The starting design was a 69-residue minibinder with two helices, and the model could not place it reliably on its target, the BRCT domain of DNA ligase from Borreliella afzelii. All structures and binding effects described here were computed rather than measured, and may be mistaken.

Target sequence: DENKLLVGKKFCITGSFNGYSRPIVIDKLENKGAIFKTCVTKGLDFLVVGEKAGTKLKKALNLNVKIMSFEDIKSYLD

Starting binder: SRRMLMMMRRILKRRLRRLYQLDNLANQAYRQGEGGVQERAAEEIHKIAAEEDPAEDMLGEVDEALAAQ

Predicted structure:
Amino acid sequence: DENKLLVGKKFCITGSFNGYSRPIVIDKLENKGAIFKTCVTKGLDFLVVGEKAGTKLKKALNLNVKIMSFEDIKSYLD
Amino acid sequence: SRRMLMMMRRILKRRLRRLYQLDNLANQAYRQGEGGVQERAAEEIHKIAAEEDPAEDMLGEVDEALAAQ
Repeated sequence: DENKLLVGKKFCITGSFNGYSRPIVIDKLENKGAIFKTCVTKGLDFLVVGEKAGTKLKKALNLNVKIMSFEDIKSYLD
Repeated sequence: SRRMLMMMRRILKRRLRRLYQLDNLANQAYRQGEGGVQERAAEEIHKIAAEEDPAEDMLGEVDEALAAQ
């Protein structure tokens, strides 16, 4: 059931993740069925926020896109 | 317009070239078990990702607009 929660969900990322590079985080989430998007729009299901997050975080907050921290997604990474 | 979107796409891709080169290196290194290379690429990505974030977001919007046509 947990894997089904990500299937078809659109996500974007911002910032960096201690111990993980951006492509690795993306690859692991895509392996769970999520769909990586390079931009934040109001159709986006969630934004993964790492350290030194950029302007995508502001945009997501303005559009009420769900924010997930590194800790929130950690169960999907390893 | 589609012509403007295509021009913007080319400009944004050129600007993001270094970031995407690092993304590719990190991914290849991860798949090959090259932890040292992967960690070095991730450190370089960390240094530039926040500065390139607006351009990457705009490229994504351009690609979405082109796909809608």

Each round mutated the baseline, the best design up to that point, and was compared with it.

## Round 1: L19M+N27D

L19M+N27D was predicted to weaken binding and was dropped. In helix 1, a branched leucine became a flexible methionine and a neutral amide became an acid. Neither design had a reliable placement, so contacts could not explain the decline.

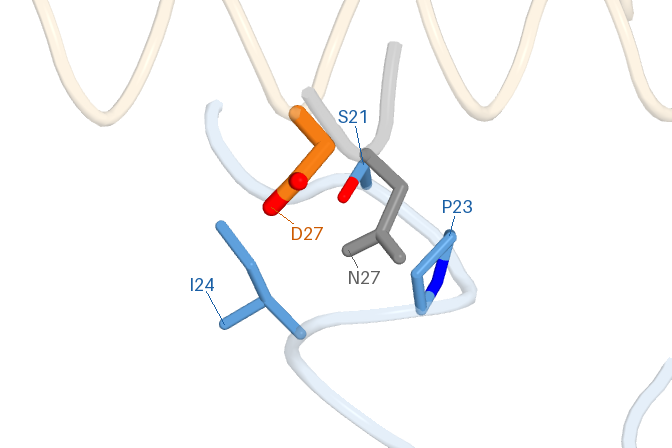
Binder mutation N27D, with the old side chain in gray, the new one in orange, and target S21, P23 and I24 in blue. Only one of the repeated predictions is pictured each time, with dashes for its possible hydrogen bonds; the text follows the consensus of the predictions, so the two can differ.

## Round 2: Y30F+D57T

With Y30F+D57T, the design was less likely to bind, by the model, and the baseline stood. The pair removed a hydroxyl from helix 1 and a negative charge from helix 2. The binding mode remained unresolved, as did the cause.

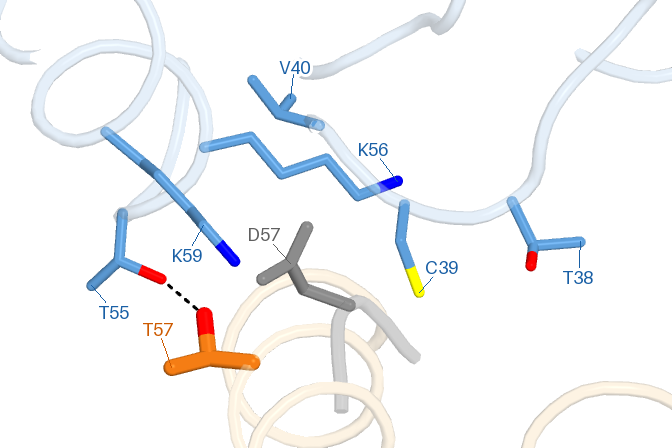
D57T with target T38, C39, T55 and K56.

## Round 3: H46W

The modelled interface deteriorated with H46W, which was not kept. Tryptophan put a larger, more hydrophobic ring on helix 2, but there were no dependable contacts from which to judge its fit.

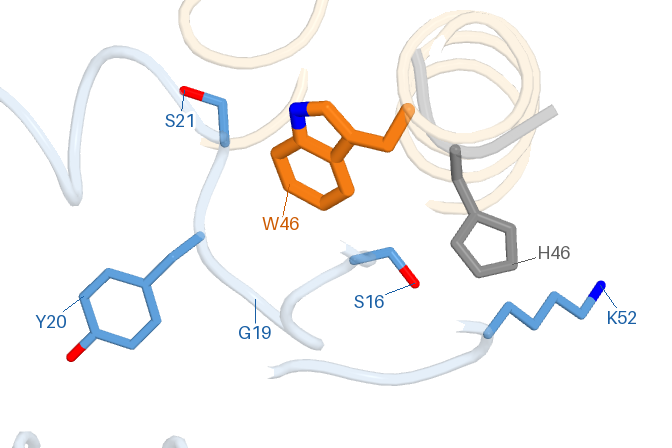
H46W with target S16, G19 and K52.

## Round 4: A68N

A68N left predicted binding essentially unchanged and was not adopted. It added a polar amide near the end of helix 2, and the binder still had no settled position.

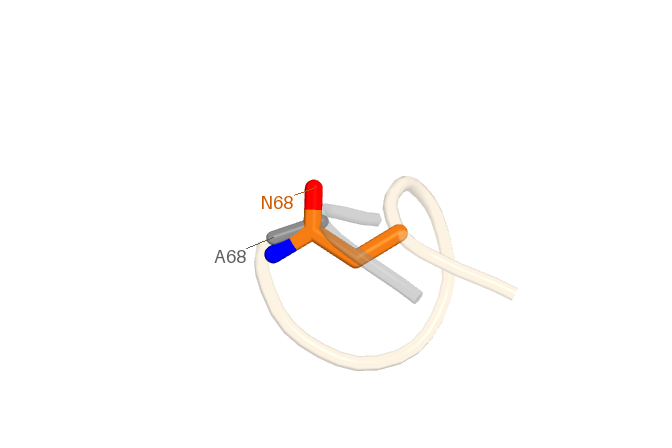
A68N, with no target residue near enough to draw.

## Round 5: A42T+D53L

A42T+D53L was predicted to weaken binding and was discarded. Helix 2 gained a β-branched threonine, which generally suits helices less than alanine, and exchanged an acid for a hydrophobic residue. With the placement uncertain, either could have been responsible.

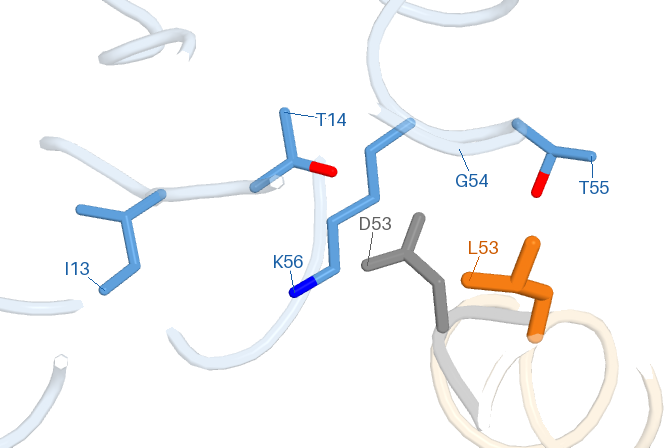
D53L with target T14, G54 and K56.

## Round 6: D23R+H46D

After D23R+H46D, the design was about as likely to bind as before, by the model, so the baseline remained. Contacts could nevertheless be described. On helix 2, D46 hydrogen-bonded to target S16 and formed a salt bridge with target K52. On helix 1, R23 lay against target S21 and R22, where repulsion between the arginines may have offset any benefit.

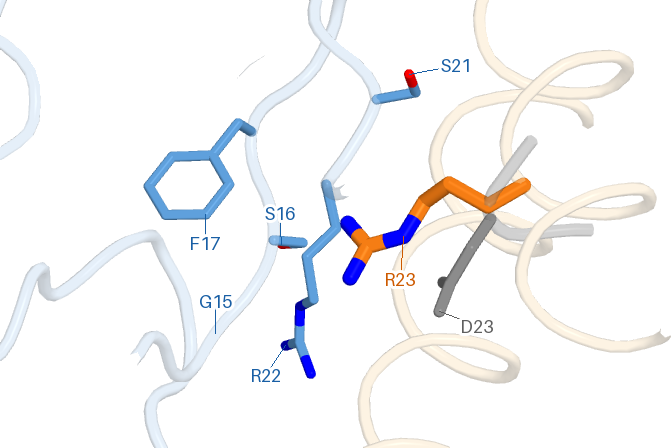
D23R with target S16, S21 and R22.

## Round 7: L19S

L19S caused the modelled interface to deteriorate and was rejected. A small polar serine replaced leucine in helix 1, possibly disturbing the binder's own packing, although no reliable complex was available to support that explanation.

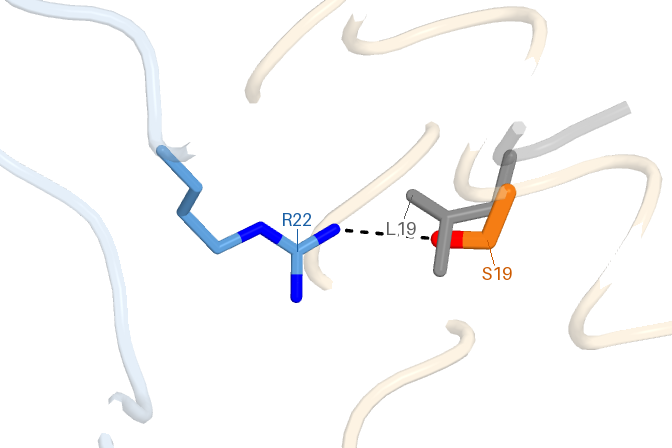
L19S with target R22.

## Round 8: L19Y+D57E

L19Y+D57E made binding less likely, by the model, and was set aside. It introduced an aromatic ring in helix 1 and lengthened an acid in helix 2, with the binding mode again undefined. Methionine, serine and tyrosine at binder position 19 had all accompanied declines, suggesting a preference for leucine, though only serine was tested alone.

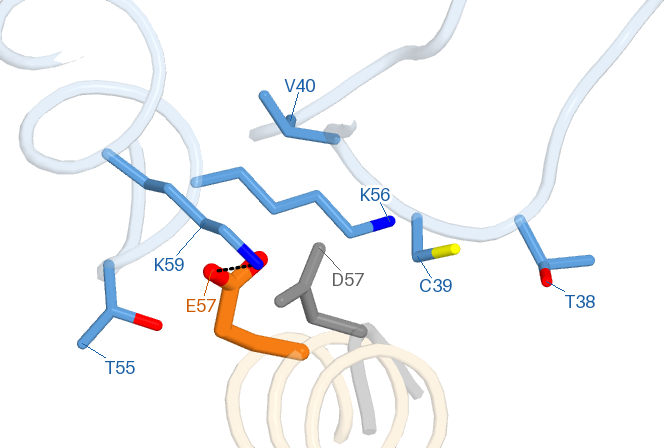
D57E with target T38, K56 and K59.

## Round 9: D23Q+E61W

D23Q+E61W was predicted to strengthen binding greatly and became the baseline. The previously unplaced binder now sat in a defined position. Q23, on helix 1, rested against target S21 and hydrogen-bonded to the backbone of target R22, where a loop enters a helix and a polar side chain can reach the main chain.

W61, on helix 2, made no persistent contact with the target. Any contribution from it was probably indirect, perhaps through the binder's fold, but this round did not separate the mutations.

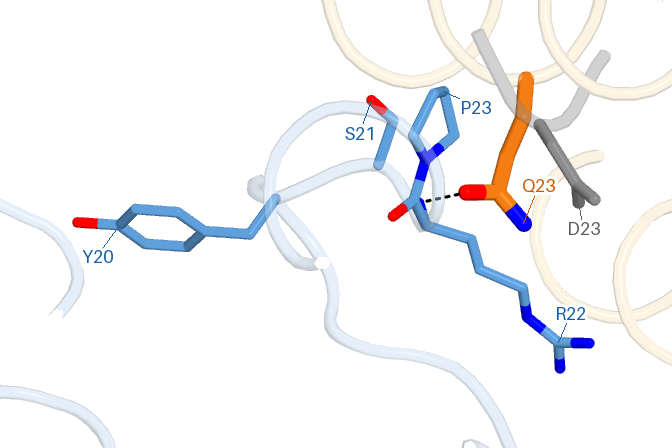
D23Q with target Y20, S21, R22 and P23.

## Round 10: H46Q+E52W

The modelled interface deteriorated sharply with H46Q+E52W, and the baseline was retained. On helix 2, H46 had packed against target K52, and E52 had formed a salt bridge with target R22. The mutant could no longer be placed reliably. Tryptophan cannot supply that charge pairing, which was a plausible cause, though losing the histidine ring may also have mattered.

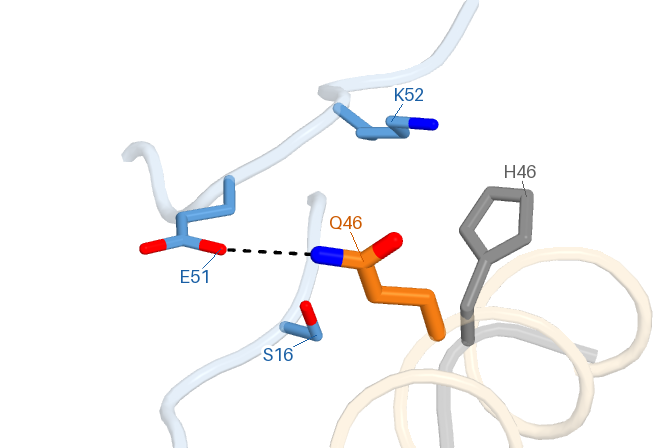
H46Q with target S16, E51 and K52.

## Round 11: Y30L+A42Y

Y30L+A42Y was predicted to weaken binding and was not carried forward. Y30, on helix 1, had covered target loop residues N18 and G19, which leucine only grazed. On helix 2, Y42 hydrogen-bonded to target E51, whereas alanine had brushed target N18. Binder R31 also lost its hydrogen bond to the target G19 backbone. The new bond apparently did not compensate for the looser fit at this loop, where glycine leaves room for a flat ring.

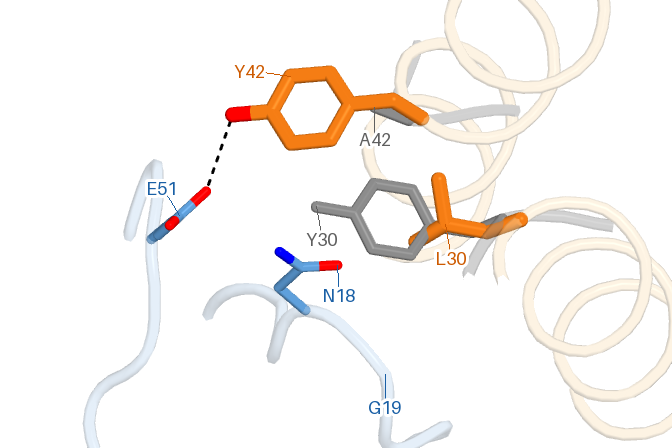
Y30L+A42Y with target N18, G19 and E51.

## Round 12: V37E

The modelled interface improved with V37E, which joined the baseline. Neither valine nor glutamate at this helix 2 position touched the target consistently, so contacts did not explain the gain. Glutamate favors helices more than valine does and may have steadied the binder.

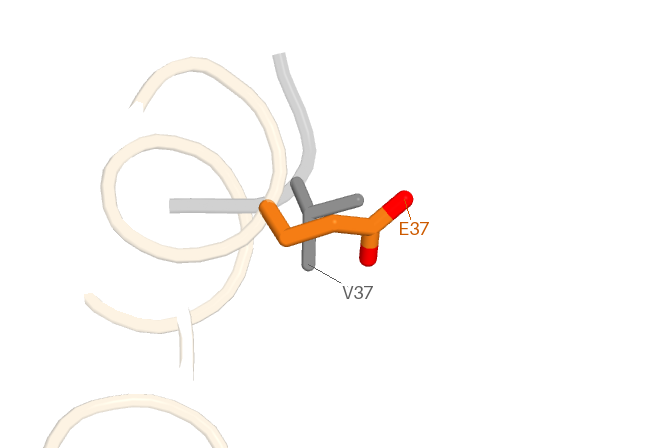
V37E, with no target residue within drawing range.

## Round 13: N24S+A42K

By the model, N24S+A42K left the design less likely to bind, and it was dropped. On helix 1, serine preserved the hydrogen bond from position 24 to target S21, but binder N27 stopped packing against that residue. On helix 2, K42 engaged target N18 more fully than alanine had, and D53 gained contact with target K56. The loss at S21 may have outweighed these additions.

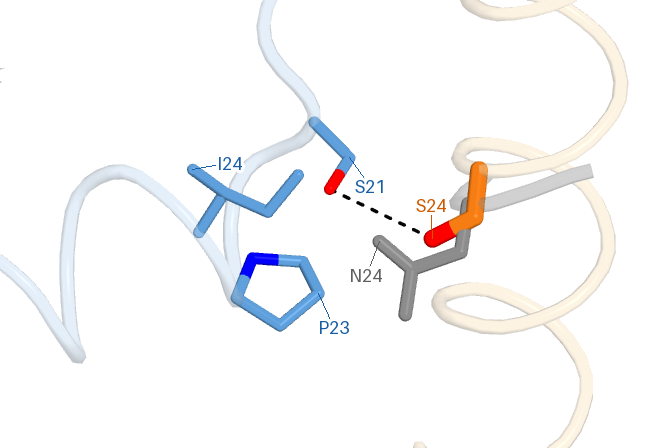
N24S with target S21, P23 and I24.

## Round 14: Q23L+R31H

Q23L+R31H was predicted to weaken binding severely and was rejected. Both helix 1 residues had hydrogen-bonded to the target backbone, Q23 at R22 and R31 at G19, and the mutant had no dependable binding mode. Leucine's side chain cannot hydrogen-bond and histidine lacks arginine's reach, so either mutation could have removed an anchor.

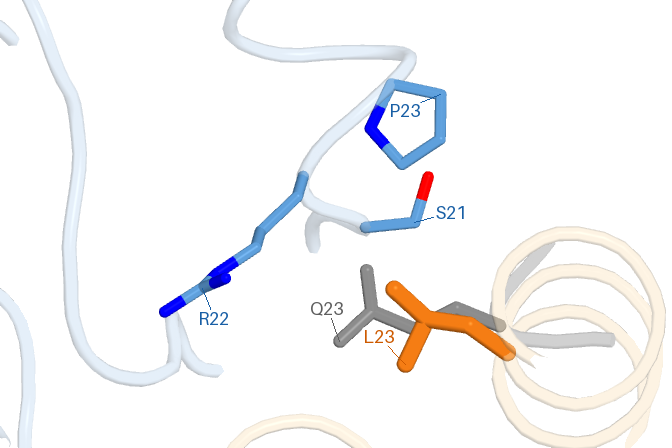
Q23L with target S21, R22 and P23.

## Round 15: Q23D+E44I

Q23D+E44I made the design more likely to bind, by the model, and gave a new baseline. The restored aspartate on helix 1 kept glutamine's contact with target S21 and its hydrogen bond to the R22 backbone, while adding packing against target P23. Aspartate often suits the exposed backbone amides at the start of a helix, as it may have here.

Position 44, on helix 2, had no lasting target contact before or after, although an indirect contribution from isoleucine could not be excluded.

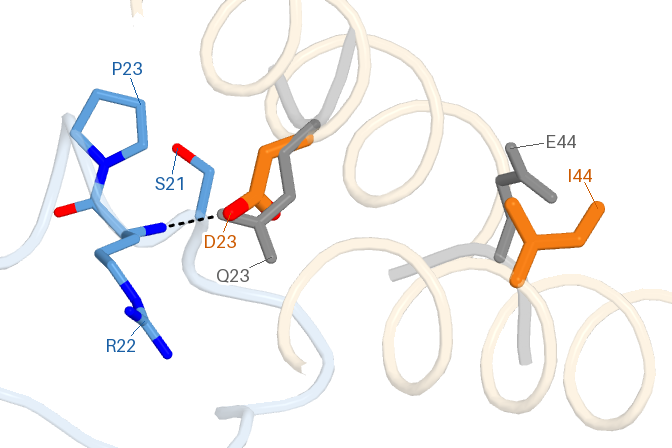
Q23D+E44I with target S21, R22 and P23.

## Round 16: N27E+A55L

With N27E+A55L the modelled interface deteriorated, so the baseline held. Like asparagine, E27 on helix 1 hydrogen-bonded to the backbone of target G19 and Y20 and packed along G19 to S21; it also reached target N18. Position 55, on helix 2, had no steady partner on the target in either form. These contacts did not account for the decline, though a charge against the loop backbone may have been costly.

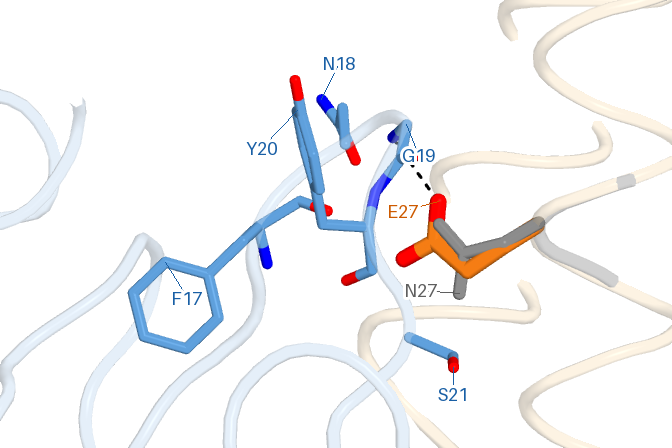
N27E with target N18, G19, Y20 and S21.

## Round 17: N24K+N27A

N24K+N27A was predicted to weaken binding and was discarded. On helix 1, K24 packed against target S21 and P23 but lacked asparagine's hydrogen bond to S21. A27 still touched target Y20 and S21 but lost the bonds to the G19 and Y20 backbone. Packing alone seemed a poor substitute for these polar interactions.

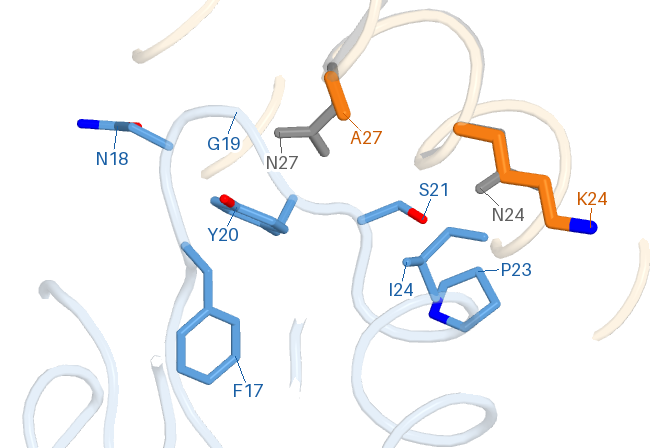
N24K+N27A with target G19, Y20, S21 and P23.

## Round 18: Y20F+Y30R

Y20F+Y30R made binding far less likely, by the model, and was not kept. On helix 1, binder Y20 had rested against target R22 and P23, and Y30 against target N18 and G19. Removing the first tyrosine's hydroxyl and replacing the second with a flexible cation left the binder without a reliable placement. Loss of the ring at position 30 would fit round 11, but neither mutation was isolated.

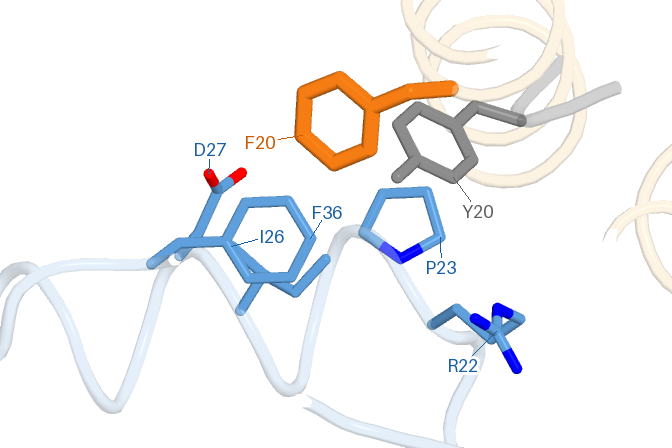
Y20F with target R22, P23, I26 and F36.

## The resulting design

The best design came from round 15 and was predicted to bind far more strongly than the start, with a confidently modelled interface.

Final binder: SRRMLMMMRRILKRRLRRLYQLDNLANQAYRQGEGGEQERAAEIIHKIAAEEDPAEDMLGWVDEALAAQ

It differed from the start by V37E+E44I+E61W, since position 23 had returned to aspartate. None of these three residues contacted the target steadily. They may have helped the binder present a binding face it already possessed, although only V37E was tested alone.

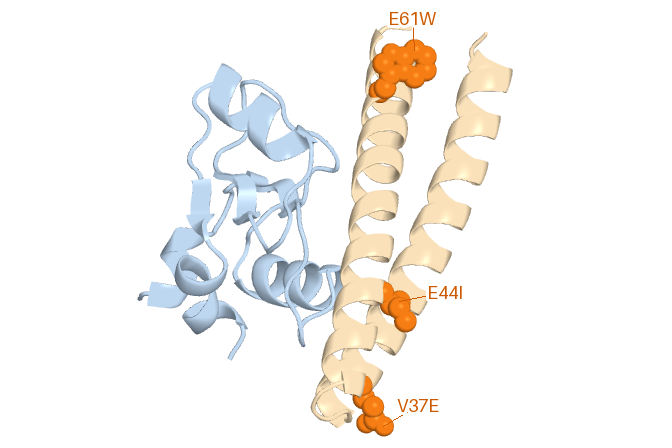
The final complex, with the target in pale blue, the binder in pale orange, and side chains that differ from the start as orange spheres.

## What the target wants from a binder

The predictions favored polar side chains flanked by tyrosines along helix 1, facing the target from N18 to P23. Binder D23, N27 and R31 hydrogen-bonded to the target backbone, and N24 to target S21, while binder Y20 and Y30 packed at either end. Position 23 accommodated aspartate or glutamine; the preferred pattern elsewhere was short, neutral amides at 24 and 27 and a long hydrogen-bond donor at 31.

On helix 2, they favored acids facing the target's basic residues: E52 paired with target R22, and D53 and E56 with both R22 and K56. Binder H46, A49 and D57 packed against target K52, S16 and K56, respectively, and the backbone of binder E56 and G60 hydrogen-bonded to target T38.

The predictions argued against replacing these polar anchors with hydrophobic residues, exchanging the tyrosines or altering binder L19, though most of that evidence came from paired mutations. Extra contacts from binder position 42 brought no net gain in the pairs tried, whereas keeping E37, I44 and W61 outside the contact surface was favored.